Q: The target is a glyoxalase-like domain-containing protein from Actinomycetes: MANHWGGVTIDCIDVERVAAFWSVLLDRQRGPSQPGWVYLGQRGDPQPRLVFQPVKEPKHGKARLHLDVVVDDIAQVVALGGRFTGERHDYDEGVVVVMADPEEHEFCLAQYY

The starting minibinder is: PPFYKKNTPMHKAINDFFKEVTKYFKNAEDYKLFQKFQLAVKKGKKEEALKLLEEIKERFDFDDEAQKAYDKVLKEIEAN

The predicted pose of the binder on its target:
Amino acid sequence: MANHWGGVTIDCIDVERVAAFWSVLLDRQRGPSQPGWVYLGQRGDPQPRLVFQPVKEPKHGKARLHLDVVVDDIAQVVALGGRFTGERHDYDEGVVVVMADPEEHEFCLAQYY
Amino acid sequence: PPFYKKNTPMHKAINDFFKEVTKYFKNAEDYKLFQKFQLAVKKGKKEEALKLLEEIKERFDFDDEAQKAYDKVLKEIEAN
């Protein structure tokens, strides 16, 4: 049995709000979790879990790790409450726009042409 | 597979303009207007791109920095 990627933990002040954003964006259902936490997915799923961990300290500075999300239409994220950071990268194959979630966690949205 | 990025003056001008203009965006329709503009540029539709660029300028009340970014994009489009 080899080491493997189990999931990503996201620190949140308002776990329900941040998890709701990601649940809709990724079309992933909540799994078993402990009180006050939210897990998207469960052990044994083909994709790693997203874990939303309650913390008291607000985020400081820019995130050093970004989730990459491929979408059909970047405009959908605005309707979900995502915020444009202003950073964008134009490629021959598509575009990447850096967004922030409801608690300012930066992530990359990729749309192929 | 990772995108291969071309770092042309046109791409830089559009990305800088996007950075300045997104502070004015309030809804998905604002982004869709910019997306139409960017796609017109990519397809080489110069007249359409210029019309959409003017539409963006008319929709928002640009500060000095947004105006500078707009001017650079306009200059790149007119120079082909």

A: Every structure and outcome here is a computed prediction, and no binding has been measured.

Q: What does p.Phe3Ser + p.Phe34Leu do to the binder?

A: Phe3, in the N-terminal loop, nestles among target residues including Tyr91, Val96 and Tyr112; Phe34, in helix 2, grazes target Arg88. The design ranks far lower, with no reliable bound arrangement. Losing the Phe3 ring is a plausible cause, though the edits aren't separated.

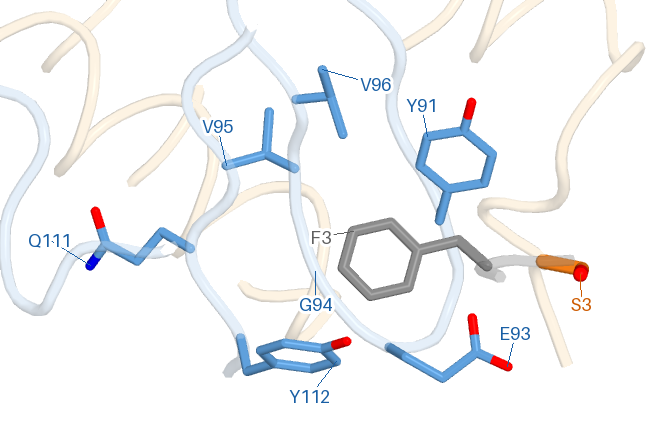
p.Phe3Ser overlaid on the parent's pose near target Tyr91, Val96 and Tyr112, with the old side chain gray, the new orange and the target blue. Here and below, any dashes link polar atoms that lie close in one sampled model; the description keeps to bonds found in a majority of the models.

Q: And p.Asn15Ser + p.Glu47Ala?

A: Asn15, in helix 1, hydrogen-bonds to target Arg88; Glu47, in helix 3, makes no lasting target contact. Predicted affinity decreases sharply. The binder's placement becomes uncertain, so contacts can't show which edit is responsible.

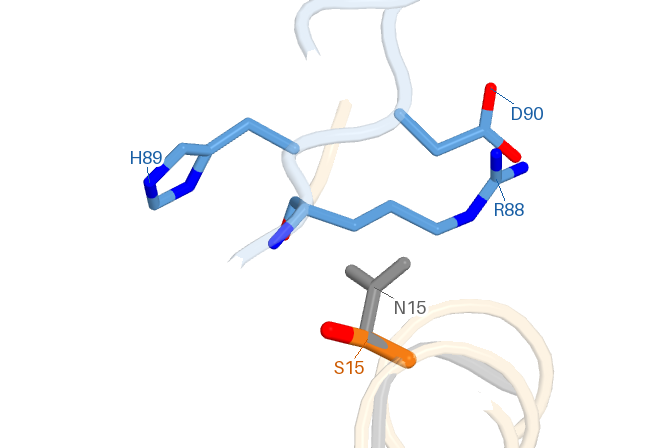
p.Asn15Ser overlaid on the parent's pose, beside target Arg88, His89 and Asp90.

Q: What about p.Phe18Leu + p.Ala28Trp?

A: Phe18, in helix 1, lies against target Phe84, Gly86, Arg88 and Val97; Ala28, in helix 2, meets target Ala75. This comes out far behind in the prediction, without a dependable complex. Leucine may underfill the ring's space, or tryptophan may crowd the target helix.

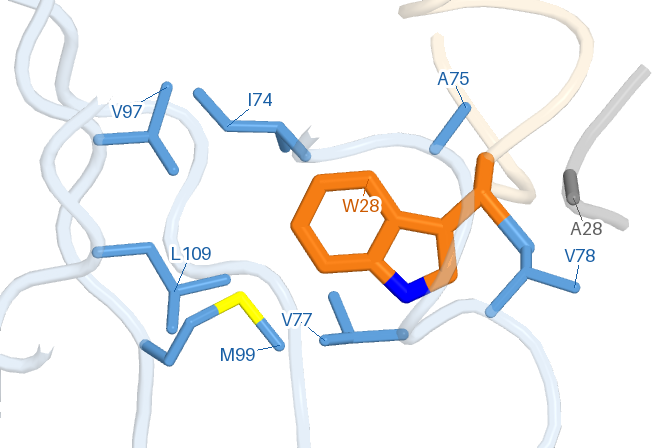
p.Ala28Trp near target Ile74, Ala75 and Val78.

Q: How does p.Gln38Lys + p.Lys42Ile fare?

A: In helix 2, Gln38 hydrogen-bonds to target Asp90 and Tyr113, and Lys42 to the backbone of target Tyr91. The pair is expected to hurt greatly, leaving the interface unresolved. Lys38 may repel target Arg88, and isoleucine's side chain cannot hydrogen-bond.

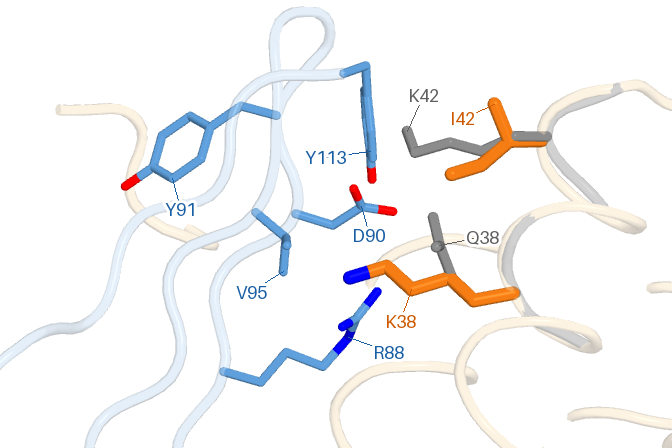
p.Gln38Lys + p.Lys42Ile overlaid on the parent's pose, near target Arg88, Asp90 and Tyr113.

Q: And p.Lys5Ser + p.Gln38Ser?

A: Loop residue Lys5 hydrogen-bonds to target His89 and touches Tyr91; Gln38, besides its hydrogen bonds, leans on target Arg88. The design ranks higher and becomes the parent. Ser5 still touches target Tyr91, Ser38 hydrogen-bonds to target Arg88, and binder Asn15 gains a bond to target Asp90. That rearranged polar network may explain the gain.

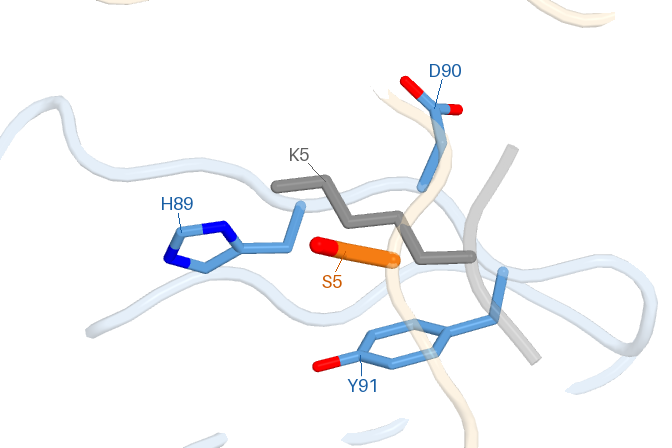
p.Lys5Ser beside target His89, Asp90 and Tyr91.

Q: What follows from p.Phe25Gln + p.Gln35His?

A: Phe25, between helices, touches target Phe84; Gln35, in helix 2, hydrogen-bonds to target Gln111. Predicted affinity decreases steeply, and no clear binding mode emerges. Losing either the aromatic contact or the hydrogen bond could be responsible.

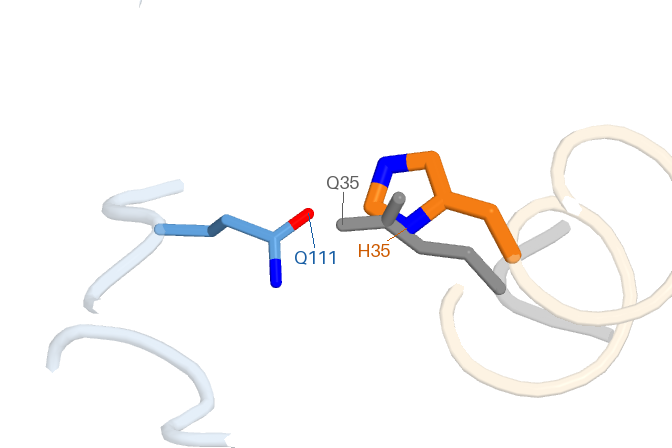
p.Gln35His overlaid on the parent's pose, beside target Gln111.

Q: How about p.Ser5His + p.Thr22Glu?

A: Ser5 touches target Tyr91; Thr22, in helix 1, rests on target Phe84 and Gly86. This ranks lower. Glu22 keeps those contacts, but His5 only brushes target Tyr91 and Glu93, and binder Asn15 loses its bond to target Asp90. A charge beside a nonpolar ring may also be costly.

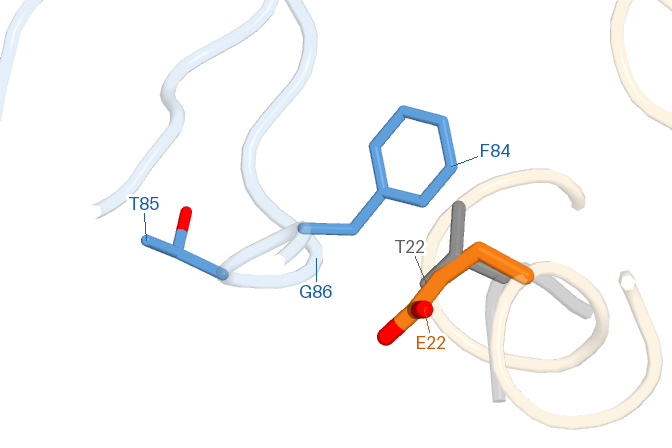
p.Thr22Glu beside target Phe84, Thr85 and Gly86.

Q: And p.Phe18His + p.Tyr31Trp?

A: Phe18 covers target Gly86, Arg88 and Val97. Tyr31, in helix 2, contacts target Ile74, Phe84 and Val97 and hydrogen-bonds to Gln111. The design falls far behind in the prediction and can't be placed reliably. Histidine may be too polar for this patch, or tryptophan too bulky.

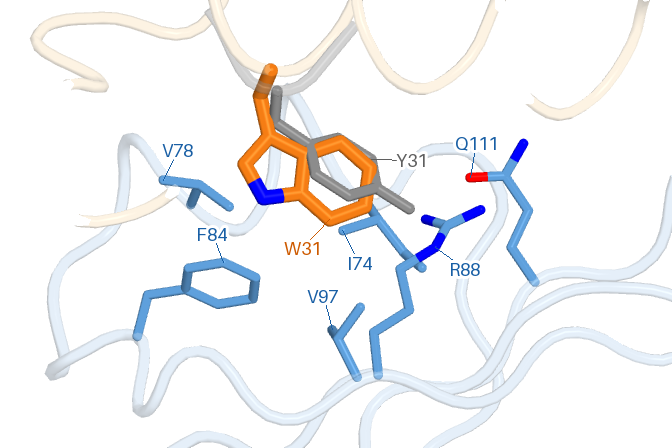
p.Tyr31Trp among target Ile74, Phe84, Val97 and Gln111.

Q: What does p.Phe3Val + p.Ile14Asp do?

A: In this parent Phe3 touches target Glu93, and Ile14, in helix 1, skims target Arg88. The edits are expected to hurt. Val3 has no stable contact, while Asp14 forms a salt bridge with target Arg88 but sits near Asp90, where repulsion may offset it. Binder Asn15 again loses its bond to target Asp90.

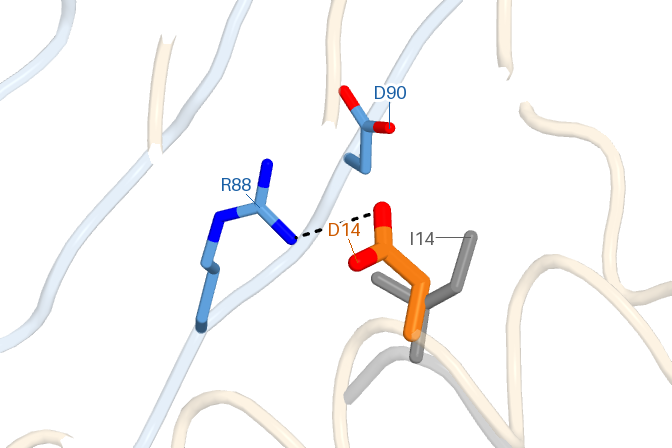
p.Ile14Asp beside target Arg88 and Asp90.

Q: And p.His11Arg + p.Ser38Glu?

A: His11, in helix 1, rests against target Asp90; Ser38 hydrogen-bonds to target Arg88. Predicted affinity decreases, although Arg11 forms salt bridges with target Asp90 and Asp92, and Glu38 with target Arg88. Possibly the cost is that Glu38 also approaches target Asp90, a like charge.

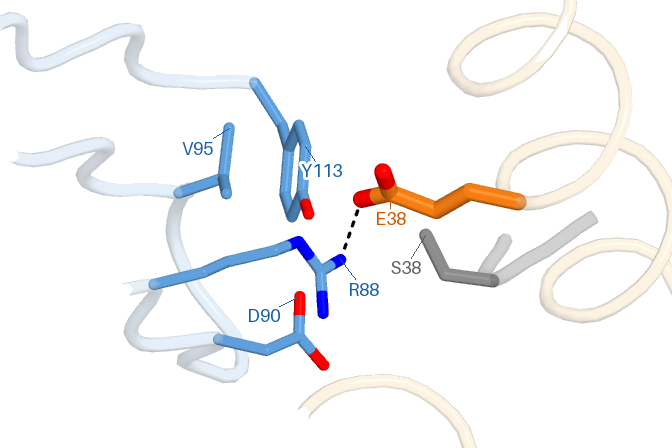
p.Ser38Glu near target Arg88, Asp90 and Tyr113.

Q: What about p.Tyr31Lys + p.Ser38Asn?

A: Tyr31 sits on target Ile74, Phe84 and Val97, and Ser38 bonds to target Arg88. The design ranks much lower, with no trustworthy interface. Putting lysine's charge on a hydrophobic patch is a likely penalty, though Asn38 may contribute.

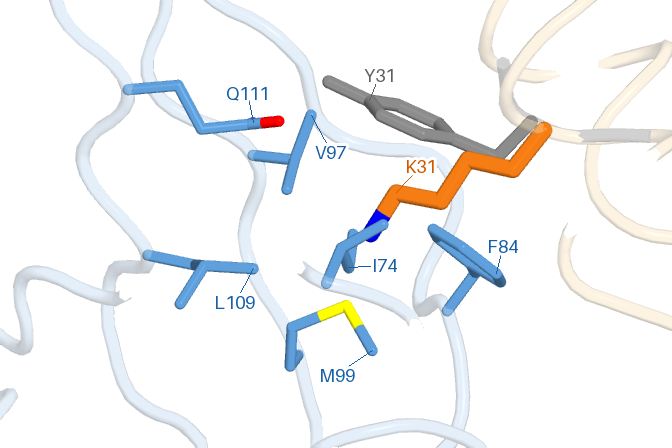
p.Tyr31Lys overlaid on the parent's pose, among target Ile74, Phe84 and Val97.

Q: How does p.Ser38Trp + p.Lys42Leu fare?

A: Ser38 bonds to target Arg88, and Lys42 lies along target Tyr113. This is expected to hurt badly, and the bound geometry is uncertain. Bulky, nonpolar side chains probably suit this charged region poorly.

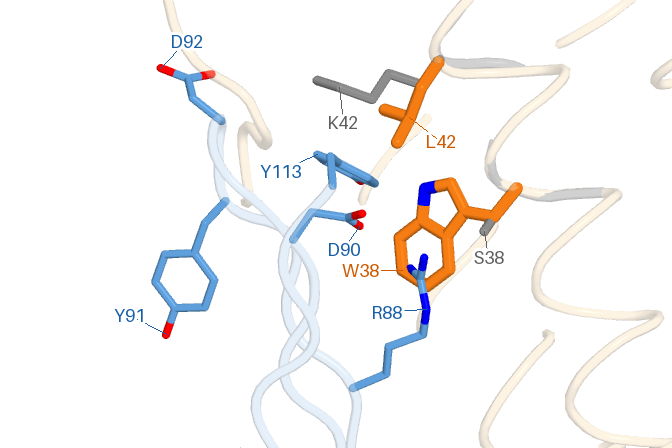
p.Ser38Trp + p.Lys42Leu overlaid on the parent's pose, near target Arg88, Asp90 and Tyr113.

Q: And p.Tyr4Val + p.Phe18Ile?

A: Loop residue Tyr4 lightly touches target Asp90 and Tyr91; Phe18 covers target Gly86, Arg88 and Val97. The prediction puts this far behind, without a settled complex. Branched isoleucine may fit poorly where a flat ring lay, though Val4 could matter too.

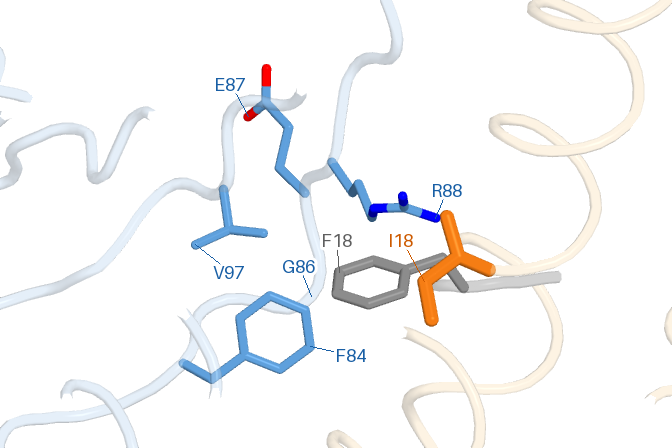
p.Phe18Ile among target Phe84, Gly86, Arg88 and Val97.

Q: What about p.Asn15Ser + p.Gln35Glu?

A: Asn15 hydrogen-bonds to target Arg88 and Asp90, and Gln35 to target Gln111. Predicted affinity increases, making this the parent. Ser15 bonds to the target backbone at Arg88 and Asp90 and to the Asp90 side chain, while Glu35 forms a salt bridge with target Arg88. Either could help. The same serine fared badly alongside p.Glu47Ala in the starting binder, so context seems to matter.

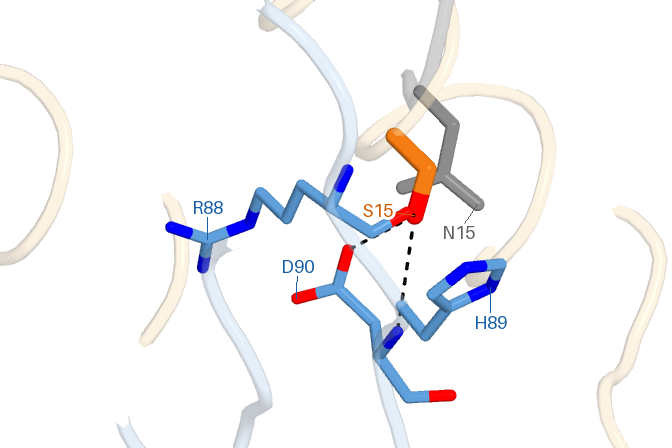
p.Asn15Ser beside target Arg88, His89 and Asp90.

Q: And p.Phe18Gln + p.Tyr31Met?

A: Both rings now touch target Phe84, with Phe18 also on target Val97 and Tyr31 on target Ile74 and Ala75. The design ranks far lower and finds no convincing position, probably because aromatic packing is lost.

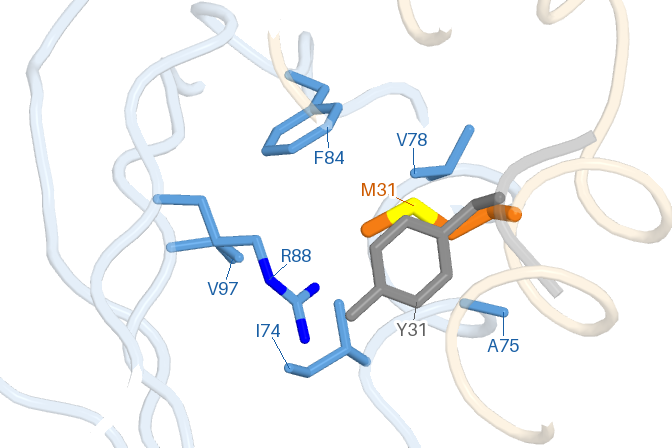
p.Tyr31Met near target Ile74, Ala75, Val78 and Phe84.

Q: What does p.Ser5Glu + p.Phe18Leu do?

A: Ser5 now hydrogen-bonds to target Glu93 and the Asp92 backbone; Phe18 fills its site by target Phe84 and Val97. Predicted affinity decreases greatly, leaving no reliable contacts to inspect. Glu5 may repel those acidic residues, and leucine may again be a poor substitute for the ring.

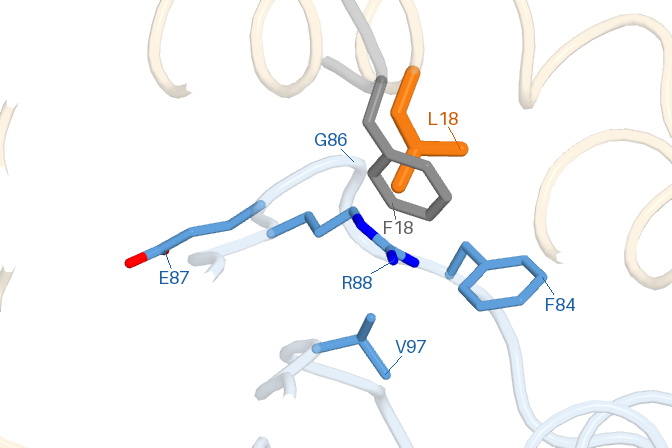
p.Phe18Leu among target Phe84, Gly86, Arg88 and Val97.

Q: How about p.Pro1Asn + p.Asn7Pro?

A: In the loop, Pro1 touches target Tyr91, and Asn7 hydrogen-bonds to the backbone of target Asp90. This comes out ahead in the prediction, and both edits are kept. Asn1 hydrogen-bonds to target Tyr91 and, through its own backbone, to target Asp68. Pro7 rests against target Tyr91 and may stiffen the loop, but neither edit can be credited alone.

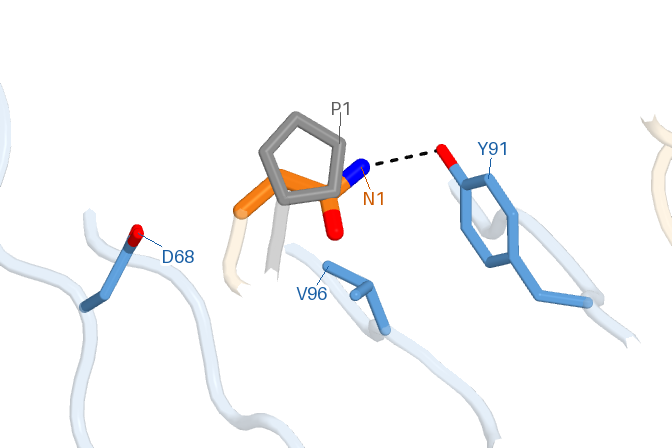
p.Pro1Asn near target Asp68, Tyr91 and Val96.

Q: Which design is best overall?

A: The one carrying p.Pro1Asn + p.Lys5Ser + p.Asn7Pro + p.Asn15Ser + p.Gln35Glu + p.Gln38Ser ranks far higher than the start and has a confidently predicted interface: NPFYSKPTPMHKAISDFFKEVTKYFKNAEDYKLFEKFSLAVKKGKKEEALKLLEEIKERFDFDDEAQKAYDKVLKEIEAN

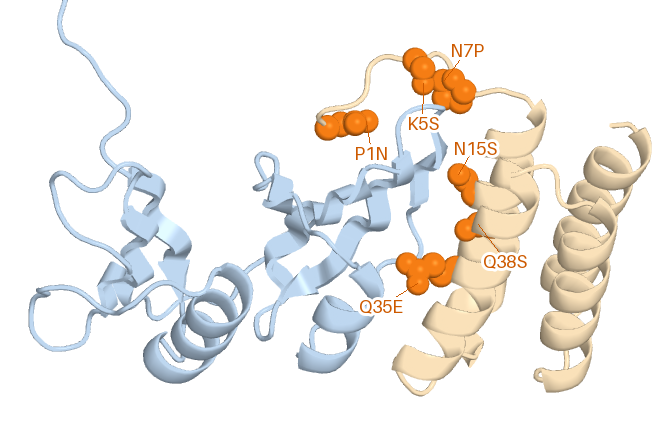
The final complex, with the target pale blue, the binder pale orange and side chains that differ from the start as orange spheres.

Q: What does this target want from a binder?

A: Edits came in pairs, so single-position preferences are inferences. The predictions favor aromatic binder residues Phe18, Phe25 and Tyr31 on the hydrophobic patch around target Phe84, and Phe3 against target Tyr91, Val96 and Tyr112.

Along the target's charged stretch from Arg88 to Glu93, they favor small hydrogen-bonding side chains, binder Ser5, Ser15 and Ser38, with Lys42 retained. Binder Asn1 and Pro7 suit target Tyr91. Binder Glu35 is less certain: in the final complex it lies near the like charge of target Asp73, without its earlier salt bridge.

The predictions disfavor replacing those aromatic rings, putting bulk or charge at binder position 38, and adding an acid that reaches target Arg88 while also approaching Asp90.